# Substitutions in a minibinder against a DUF35 protein

The target was a bacterial DUF35 domain-containing protein: MESKSVQAPFEVDQHITAHSNYFAGKMGSKFYIALRDSKEILGVRCKTCSKVLWPPRETCGRCFSLLTEDDLVKIGPGGSVVSFTRVHYSEPIHPDVDAPLVYAVIQLDGADSGMTHLIGGVDPDQIEIGMRVTPVFIENRNGNILDIVYFKPE

The starting minibinder was: GSFFDMDPEELLDMVEMLVEMILARHGGEFDMMIFELKNKDGSRLIIRIERDKKNKFYVEVFFSEDDEDEKLIMKAYYDGNYFSLYEFHH

In silico complex, binder last:
């Protein structure tokens, strides 16, 4: 009965509902199979605007062209850090006793958009924009984005 | 230029991936997380994730060209399965 309002004091330009299953369907299946089985990261090339985008979806976010699994292309697996941060918690029951987590936007080689993932295997103080990174995969992959443990310096 | 020409769907995709990674790594073991992503031009994207209920989160995204001028650009809600976007500017 009670609905939670998420309205802000600002005027709303649009309202969109998006799905939390990041790549449902054929495109997502192919992406996760390639990641799991071949340690390959797929993006999608829009035939209309020529942008190579990640994540691979069935509609180009730039020009709204329909995209299919035939438009999938391999990107990366290396890339460059374009932005990064440390995670700031409000303290829960289990404080993180490891080194601070660093999340980054990584522009993978051959892509025109970025991928969000962890940076590890390096002193956080040495991370900088422009740093070259490469993914570290878990040995027993499950077909999800955490098959990449983190990206580390090349 | 901006490193990425982000439109609303691209920004939402980035936020969705971030939330999914956080949930996969940390579960529901936090009350609030704030991520500040810096671009090379000095601008910042601030993503605030606040727990409403188990596995349900409010998400707010702010953009700033300096420390004193943070502008709300997106509000969303994660209900455990889906994001609903309730506000977007530009």
């Amino acid at each position: 009965m009670e609905s939670k309002s998420v309205q802000a004091p600002f005027e709303v330009d649009q309202h969109i509902t998006a799905h939390s299953n990041y790549f449902a369907g054929k495109m997502g299946s192919k992406f996760y199979i390639a990641l799991r089985d071949s340690k390959e990261i797929l993006g999608v090339r829009c035939k209309t605007c020529s942008k190579v985008l990640w994540p691979p979806r069935e509609t180009c976010g730039r020009c709204f062209s329909l995209l299919t699994e035939d438009d999938l292309v391999k990107i990366g697996p290396g890339g460059s850090v374009v932005s990064f941060t440390r995670v700031h918690y409000s303290e829960p029951i289990h404080p993180d006793v490891d080194a601070p987590l660093v999340y980054a936007v990584i522009q993978l080689d051959g892509a025109d958009s970025g991928m969000t993932h962890l940076i590890g295997g390096v002193d956080p103080d040495q991370i900088e924009i422009g740093m070259r990174v490469t993914p570290v995969f878990i040995e027993n992959r499950n077909g999800n984005i955490l098959d990449i443990v983190y990206f580390k310096p090349e | 230029g901006s490193f990425f020409d982000m439109d609303p769907e691209e920004l939402l995709d980035m936020v969705e991936m971030l939330v999914e990674m956080i949930l996969a790594r940390h579960g529901g073991e936090f009350d609030m997380m704030i991520f500040e992503l810096k671009n090379k031009d000095g601008s910042r994207l601030i993503i605030r994730i606040e727990r409403d209920k188990k596995n349900k989160f409010y998400v707010e995204v702010f953009f700033s060209e300096d420390d004193e001028d943070e502008k709300l650009i997106m509000k969303a809600y994660y209900d455990g399965n889906y994001f609903s976007l309730y506000e977007f500017h530009h």

All structures and binding outcomes described here were computed, and none was measured.

## N81Q

The first variant lengthened binder loop residue N81, which hydrogen-bonded through its backbone to target S20. It ranked about level with the starting design, which remained the incumbent. Q81 had no steady target contact, but binder L85 gained a backbone hydrogen bond with target T17, possibly offsetting the loss.

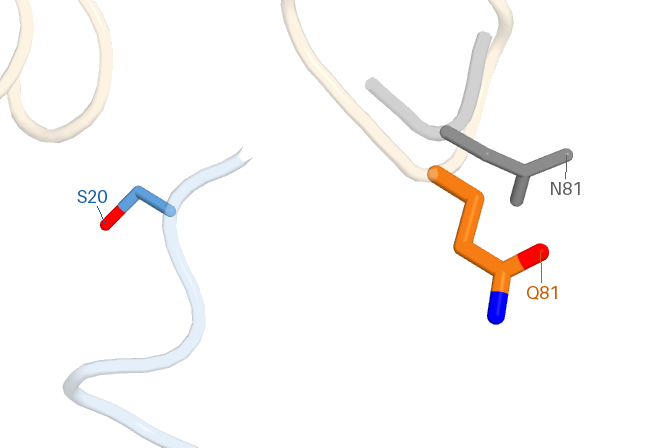
N81Q beside target S20, with the old side chain gray, the new one orange and target residues blue. The close-ups each come from a single predicted structure, whose polar contacts are dashed; some don't hold up in repeat predictions, and the text doesn't count them.

## L72V

L72, in the binder's fourth strand, made no lasting contact with the target. Shortening it to valine left predicted binding essentially unchanged, and leucine stayed. V72 did not engage the target either, which probably explains the indifference.

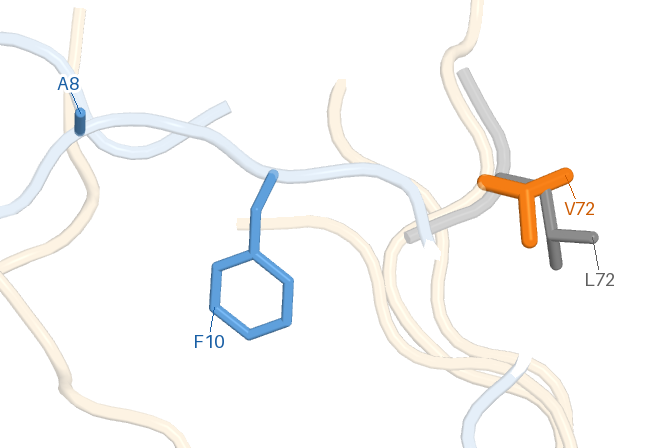
L72V with target A8 and F10.

## L37F

In the binder's first strand, L37 rested against target F84 and T85. Phenylalanine here ranked higher, and the variant became the incumbent.

F37 kept both contacts and added target S83, Y103, A104 and V105. The larger, flat side chain thus spanned two target strands where leucine had reached only one. Covering more of this partly nonpolar surface was the likely benefit.

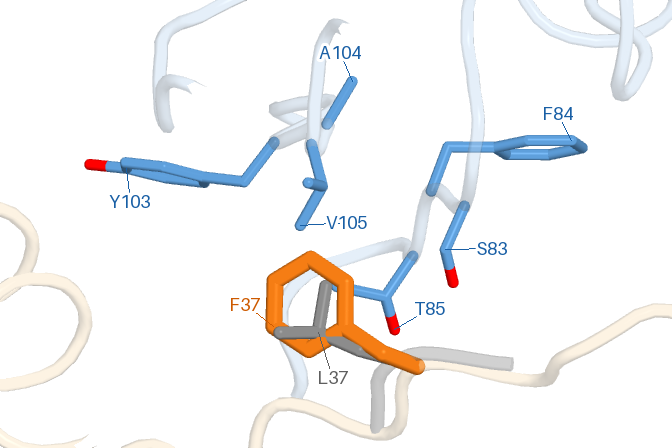
L37F among target S83, F84, T85, Y103, A104 and V105.

## F88W

This substitution enlarged F88, a residue of the binder's fifth strand that only grazed target V12. The ranking hardly moved, so the incumbent stood. W88 found no steady partner on the target, suggesting that the extra ring area had nothing to cover.

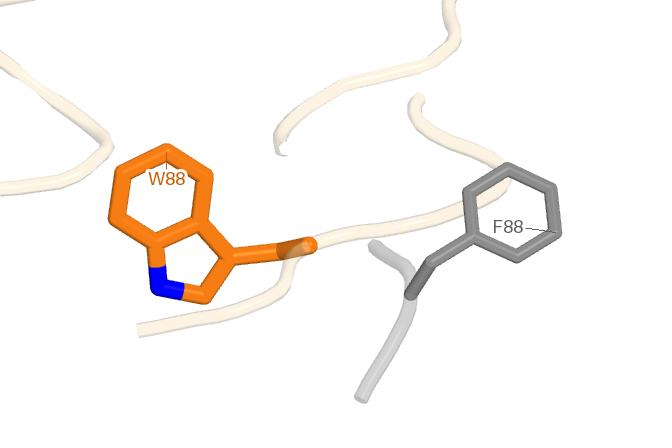
F88W, with the old binder laid onto the new pose and no target residue near enough to draw.

## Y86L

Y86, on the same binder strand, lay against target V6 and V12. Leucine made neither a better nor a poorer predicted binder and was not kept. L86 merely brushed target F10, so the tyrosine's contacts appeared to contribute little.

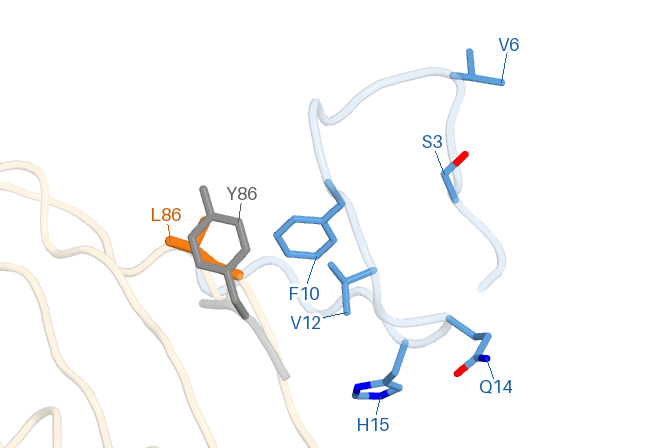
Y86L with target V6, F10, V12 and H15.

## L85I

Neighboring binder residue L85, in light contact with target H15, I16 and T17, was exchanged for its isomer isoleucine. The variant ranked alongside the incumbent and was set aside. I85 formed a backbone hydrogen bond with target I16, but such a bond needs no particular side chain, and leucine had made it in the starting design.

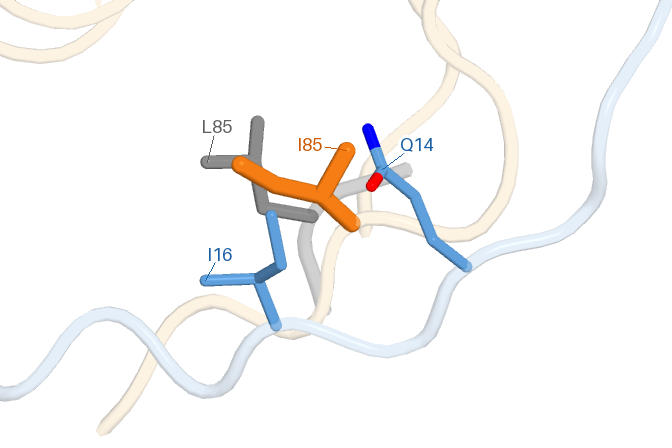
L85I beside target Q14 and I16.

## Y86F

Phenylalanine removed the hydroxyl from binder Y86, which touched target V6 and V12. Predicted binding stayed about the same, and tyrosine was retained. F86 settled against target H15 instead. As with leucine, the partners changed without consequence, suggesting a loosely held part of the interface.

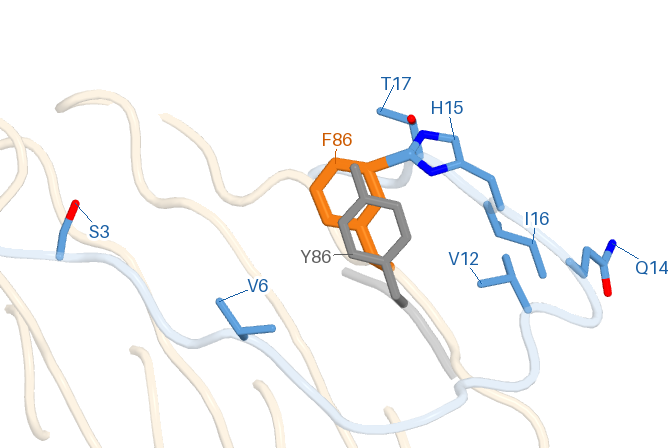
Y86F with target V6, V12, H15 and nearby residues.

## H26V

H26, in the binder's first helix, leaned on target Y89 and V97. With valine in its place, the design ranked much as before and was not adopted. The smaller side chain lost both contacts, which implied that these target loop residues supplied little of the predicted binding through this position.

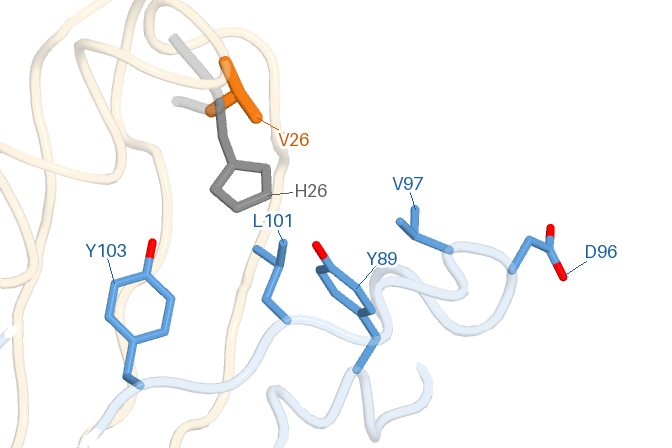
H26V near target Y89, D96, V97, L101 and Y103.

## E20M

Methionine replaced E20, a residue of the same binder helix that just reached target Y22. The substitution was predicted to improve binding and joined L37F in the incumbent.

M20 made only glancing contacts with target Y22, I145 and L146, while binder M14 gained contact with target T116. An uncharged, flexible side chain may have suited these hydrophobic neighbors better than a carboxylate, although such faint contacts do not fully explain the gain.

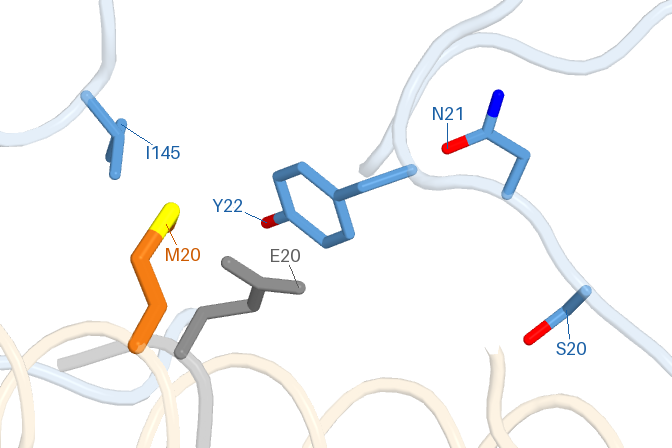
E20M with target S20, N21, Y22 and I145.

## M14T

Binder M14, also in the first helix and now resting on target T116, was changed to threonine. The result was a poorer predicted binder, so methionine stayed.

T14 scarcely reached target V105 and T116, and binder M21 also lost its contact with T116. Threonine was probably too short and polar to fill the space, and its branched side chain is generally less favorable in a helix.

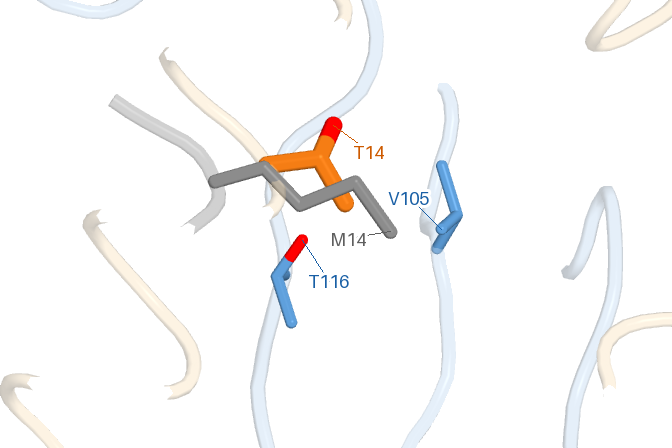
M14T beside target V105 and T116.

## M21L

Farther along the helix, binder M21 sat against target Y103, T116 and H117. The leucine variant ranked far higher and took over as the incumbent.

L21 held those contacts and added target L118. Leucine is branched, favors helices and has less flexibility to lose on burial than methionine, so it may have fitted this strand surface more snugly. Contacts also shifted elsewhere: binder M32 gained a backbone hydrogen bond with target E91, while binder M14 lost its contact with target T116. The large gain therefore may not have been entirely local.

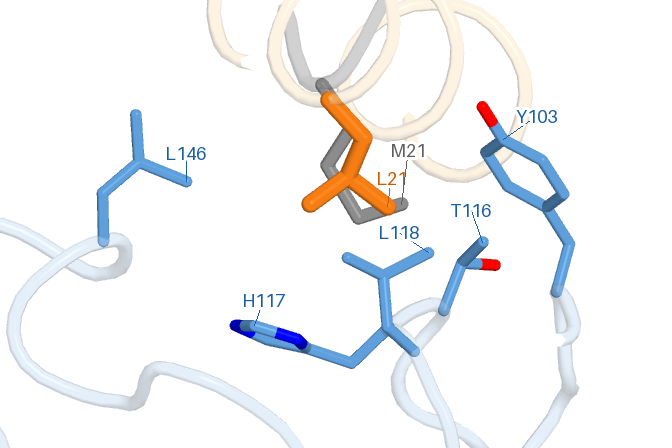
M21L among target Y103, T116, H117, L118 and L146.

## M14N

In the new incumbent, binder M14 contacted target V105. Asparagine at this position was predicted to impair binding and was discarded.

N14 hydrogen-bonded to the backbone of target G114 and T116 and lay against T116, but no longer against V105. The new bonds probably did not repay the cost of stripping water from an amide and giving up nonpolar contact. Together, threonine and asparagine pointed to a need for a long hydrophobic side chain here.

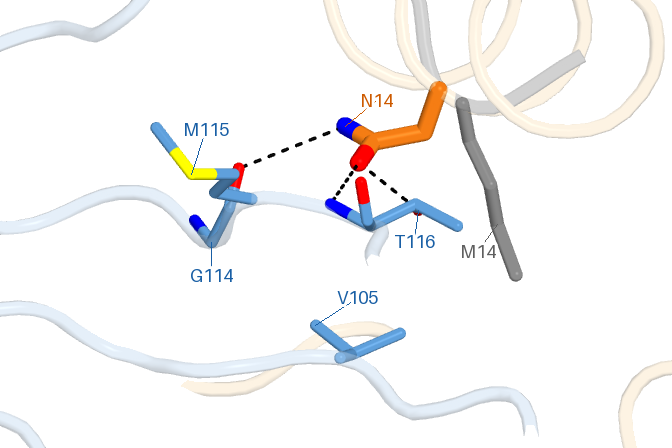
M14N with target V105, G114, M115 and T116.

## H26Y

Binder H26, at this stage touching target V97, was enlarged to tyrosine. The variant ranked about even with the incumbent, which was retained. Y26 met target H94 instead, and binder R25 lost contact with target L118. Since neither a smaller nor a larger residue mattered, the position seemed peripheral.

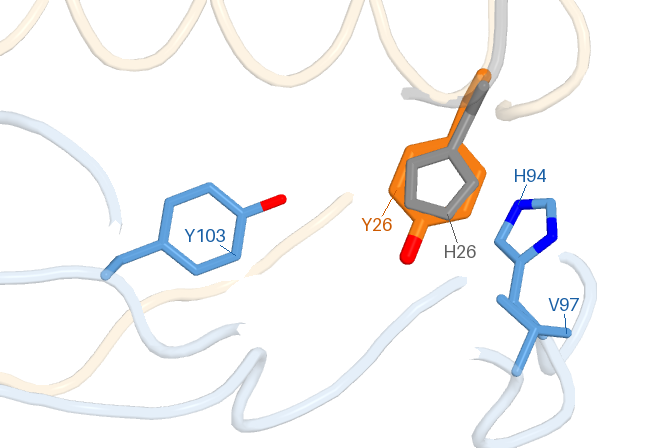
H26Y near target H94, V97 and Y103.

## D31K

Binder loop residue D31 lay against target E91 and shared a backbone hydrogen bond with it. Reversing the charge with lysine made no appreciable difference to predicted binding, and aspartate stayed.

K31 still touched E91 but lost the hydrogen bond and formed no salt bridge. Any relief of repulsion between the two acids may have been weakened by water or canceled by the lost bond.

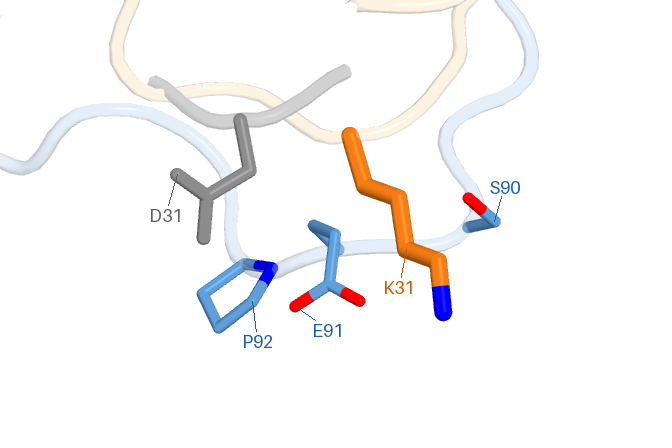
D31K beside target S90, E91 and P92.

## S2F

S2, in the binder's N-terminal loop, had no stable target contact. Substituting phenylalanine produced a better predicted binder, which became the incumbent.

The pose shifted, and F2 lay against target V82, V105, Q107, S113 and G114. The ring probably provided an extra anchor beside the patch covered by binder F37. Other new contacts may have helped: binder D5 made a backbone hydrogen bond to target R62, binder D7 met target G61, and binder M14 regained target T116.

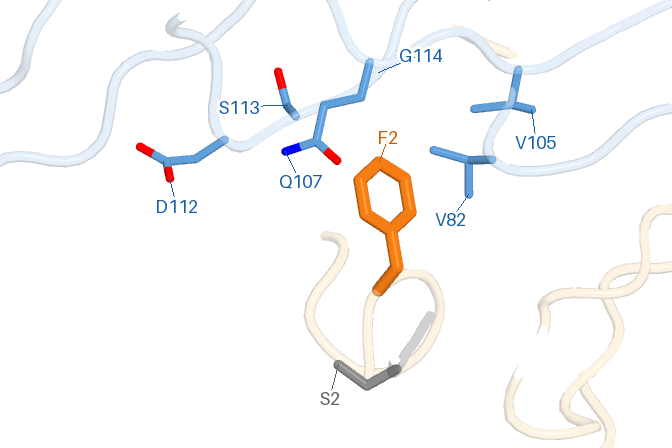
S2F with target V82, V105, Q107, D112, S113 and G114, the old binder laid onto the new pose.

## Y86L in the S2F background

Leucine again replaced binder Y86, which by now had no steady contact with the target. The ranking was little changed, and the substitution was left out. L86 only skimmed target F10, E11 and V12, consistent with the earlier tolerance at this position.

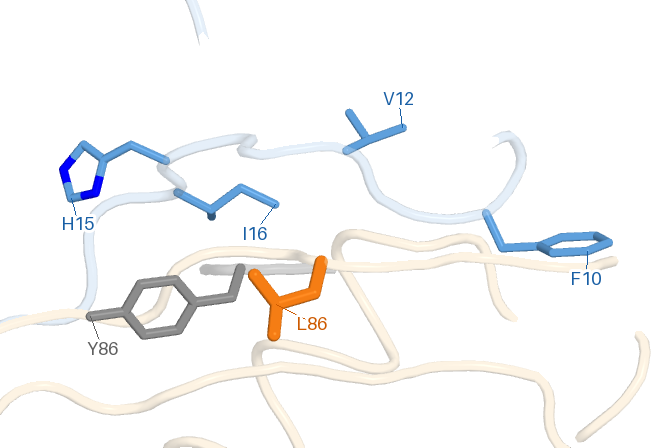
Y86L with target F10, V12, H15 and I16.

## S2F+E20M+M21L+L37F

The best design overall carried S2F+E20M+M21L+L37F. It ranked far higher than the starting design, and its interface was predicted with confidence.

Its sequence was: GFFFDMDPEELLDMVEMLVMLILARHGGEFDMMIFEFKNKDGSRLIIRIERDKKNKFYVEVFFSEDDEDEKLIMKAYYDGNYFSLYEFHH

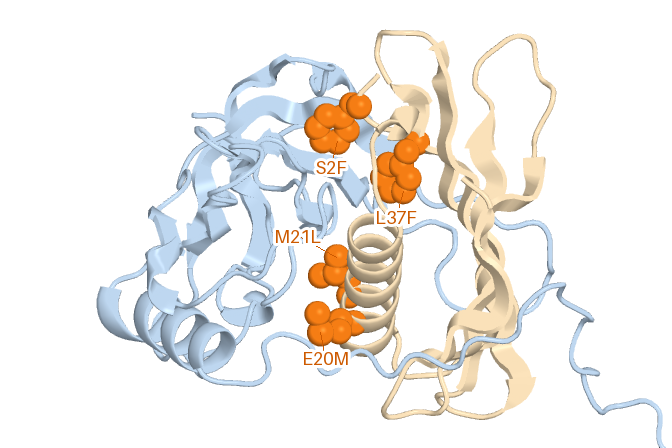
The whole final complex, with the target pale blue, the binder pale orange and side chains that differ from the start as orange spheres.

## What this target wants from a binder

The predictions favored hydrophobic coverage of the target's strands around Y103, V105 and T116. On the binder, this meant aromatic rings at positions 2 and 37, leucine at 21 and a long nonpolar side chain at 14. Methionine was also preferred to glutamate at 20, although it made no firm contact in the final complex.

Binder M17, L18 and F35 completed the nonpolar face. Around it, binder D7, E9, E10 and D13 formed salt bridges with target R57 or R62, and binder I34, E36 and K38 made backbone hydrogen bonds to target H88, T85 and S83, respectively. These positions were never varied, so their value was inferred from the modelled structure alone.

The predictions argued against short polar residues at binder position 14, even one that added hydrogen bonds. The substitutions tried at binder positions 26, 31, 72, 81, 85, 86 and 88 offered no clear advantage, and added bulk was favored only where it reached the main hydrophobic surface.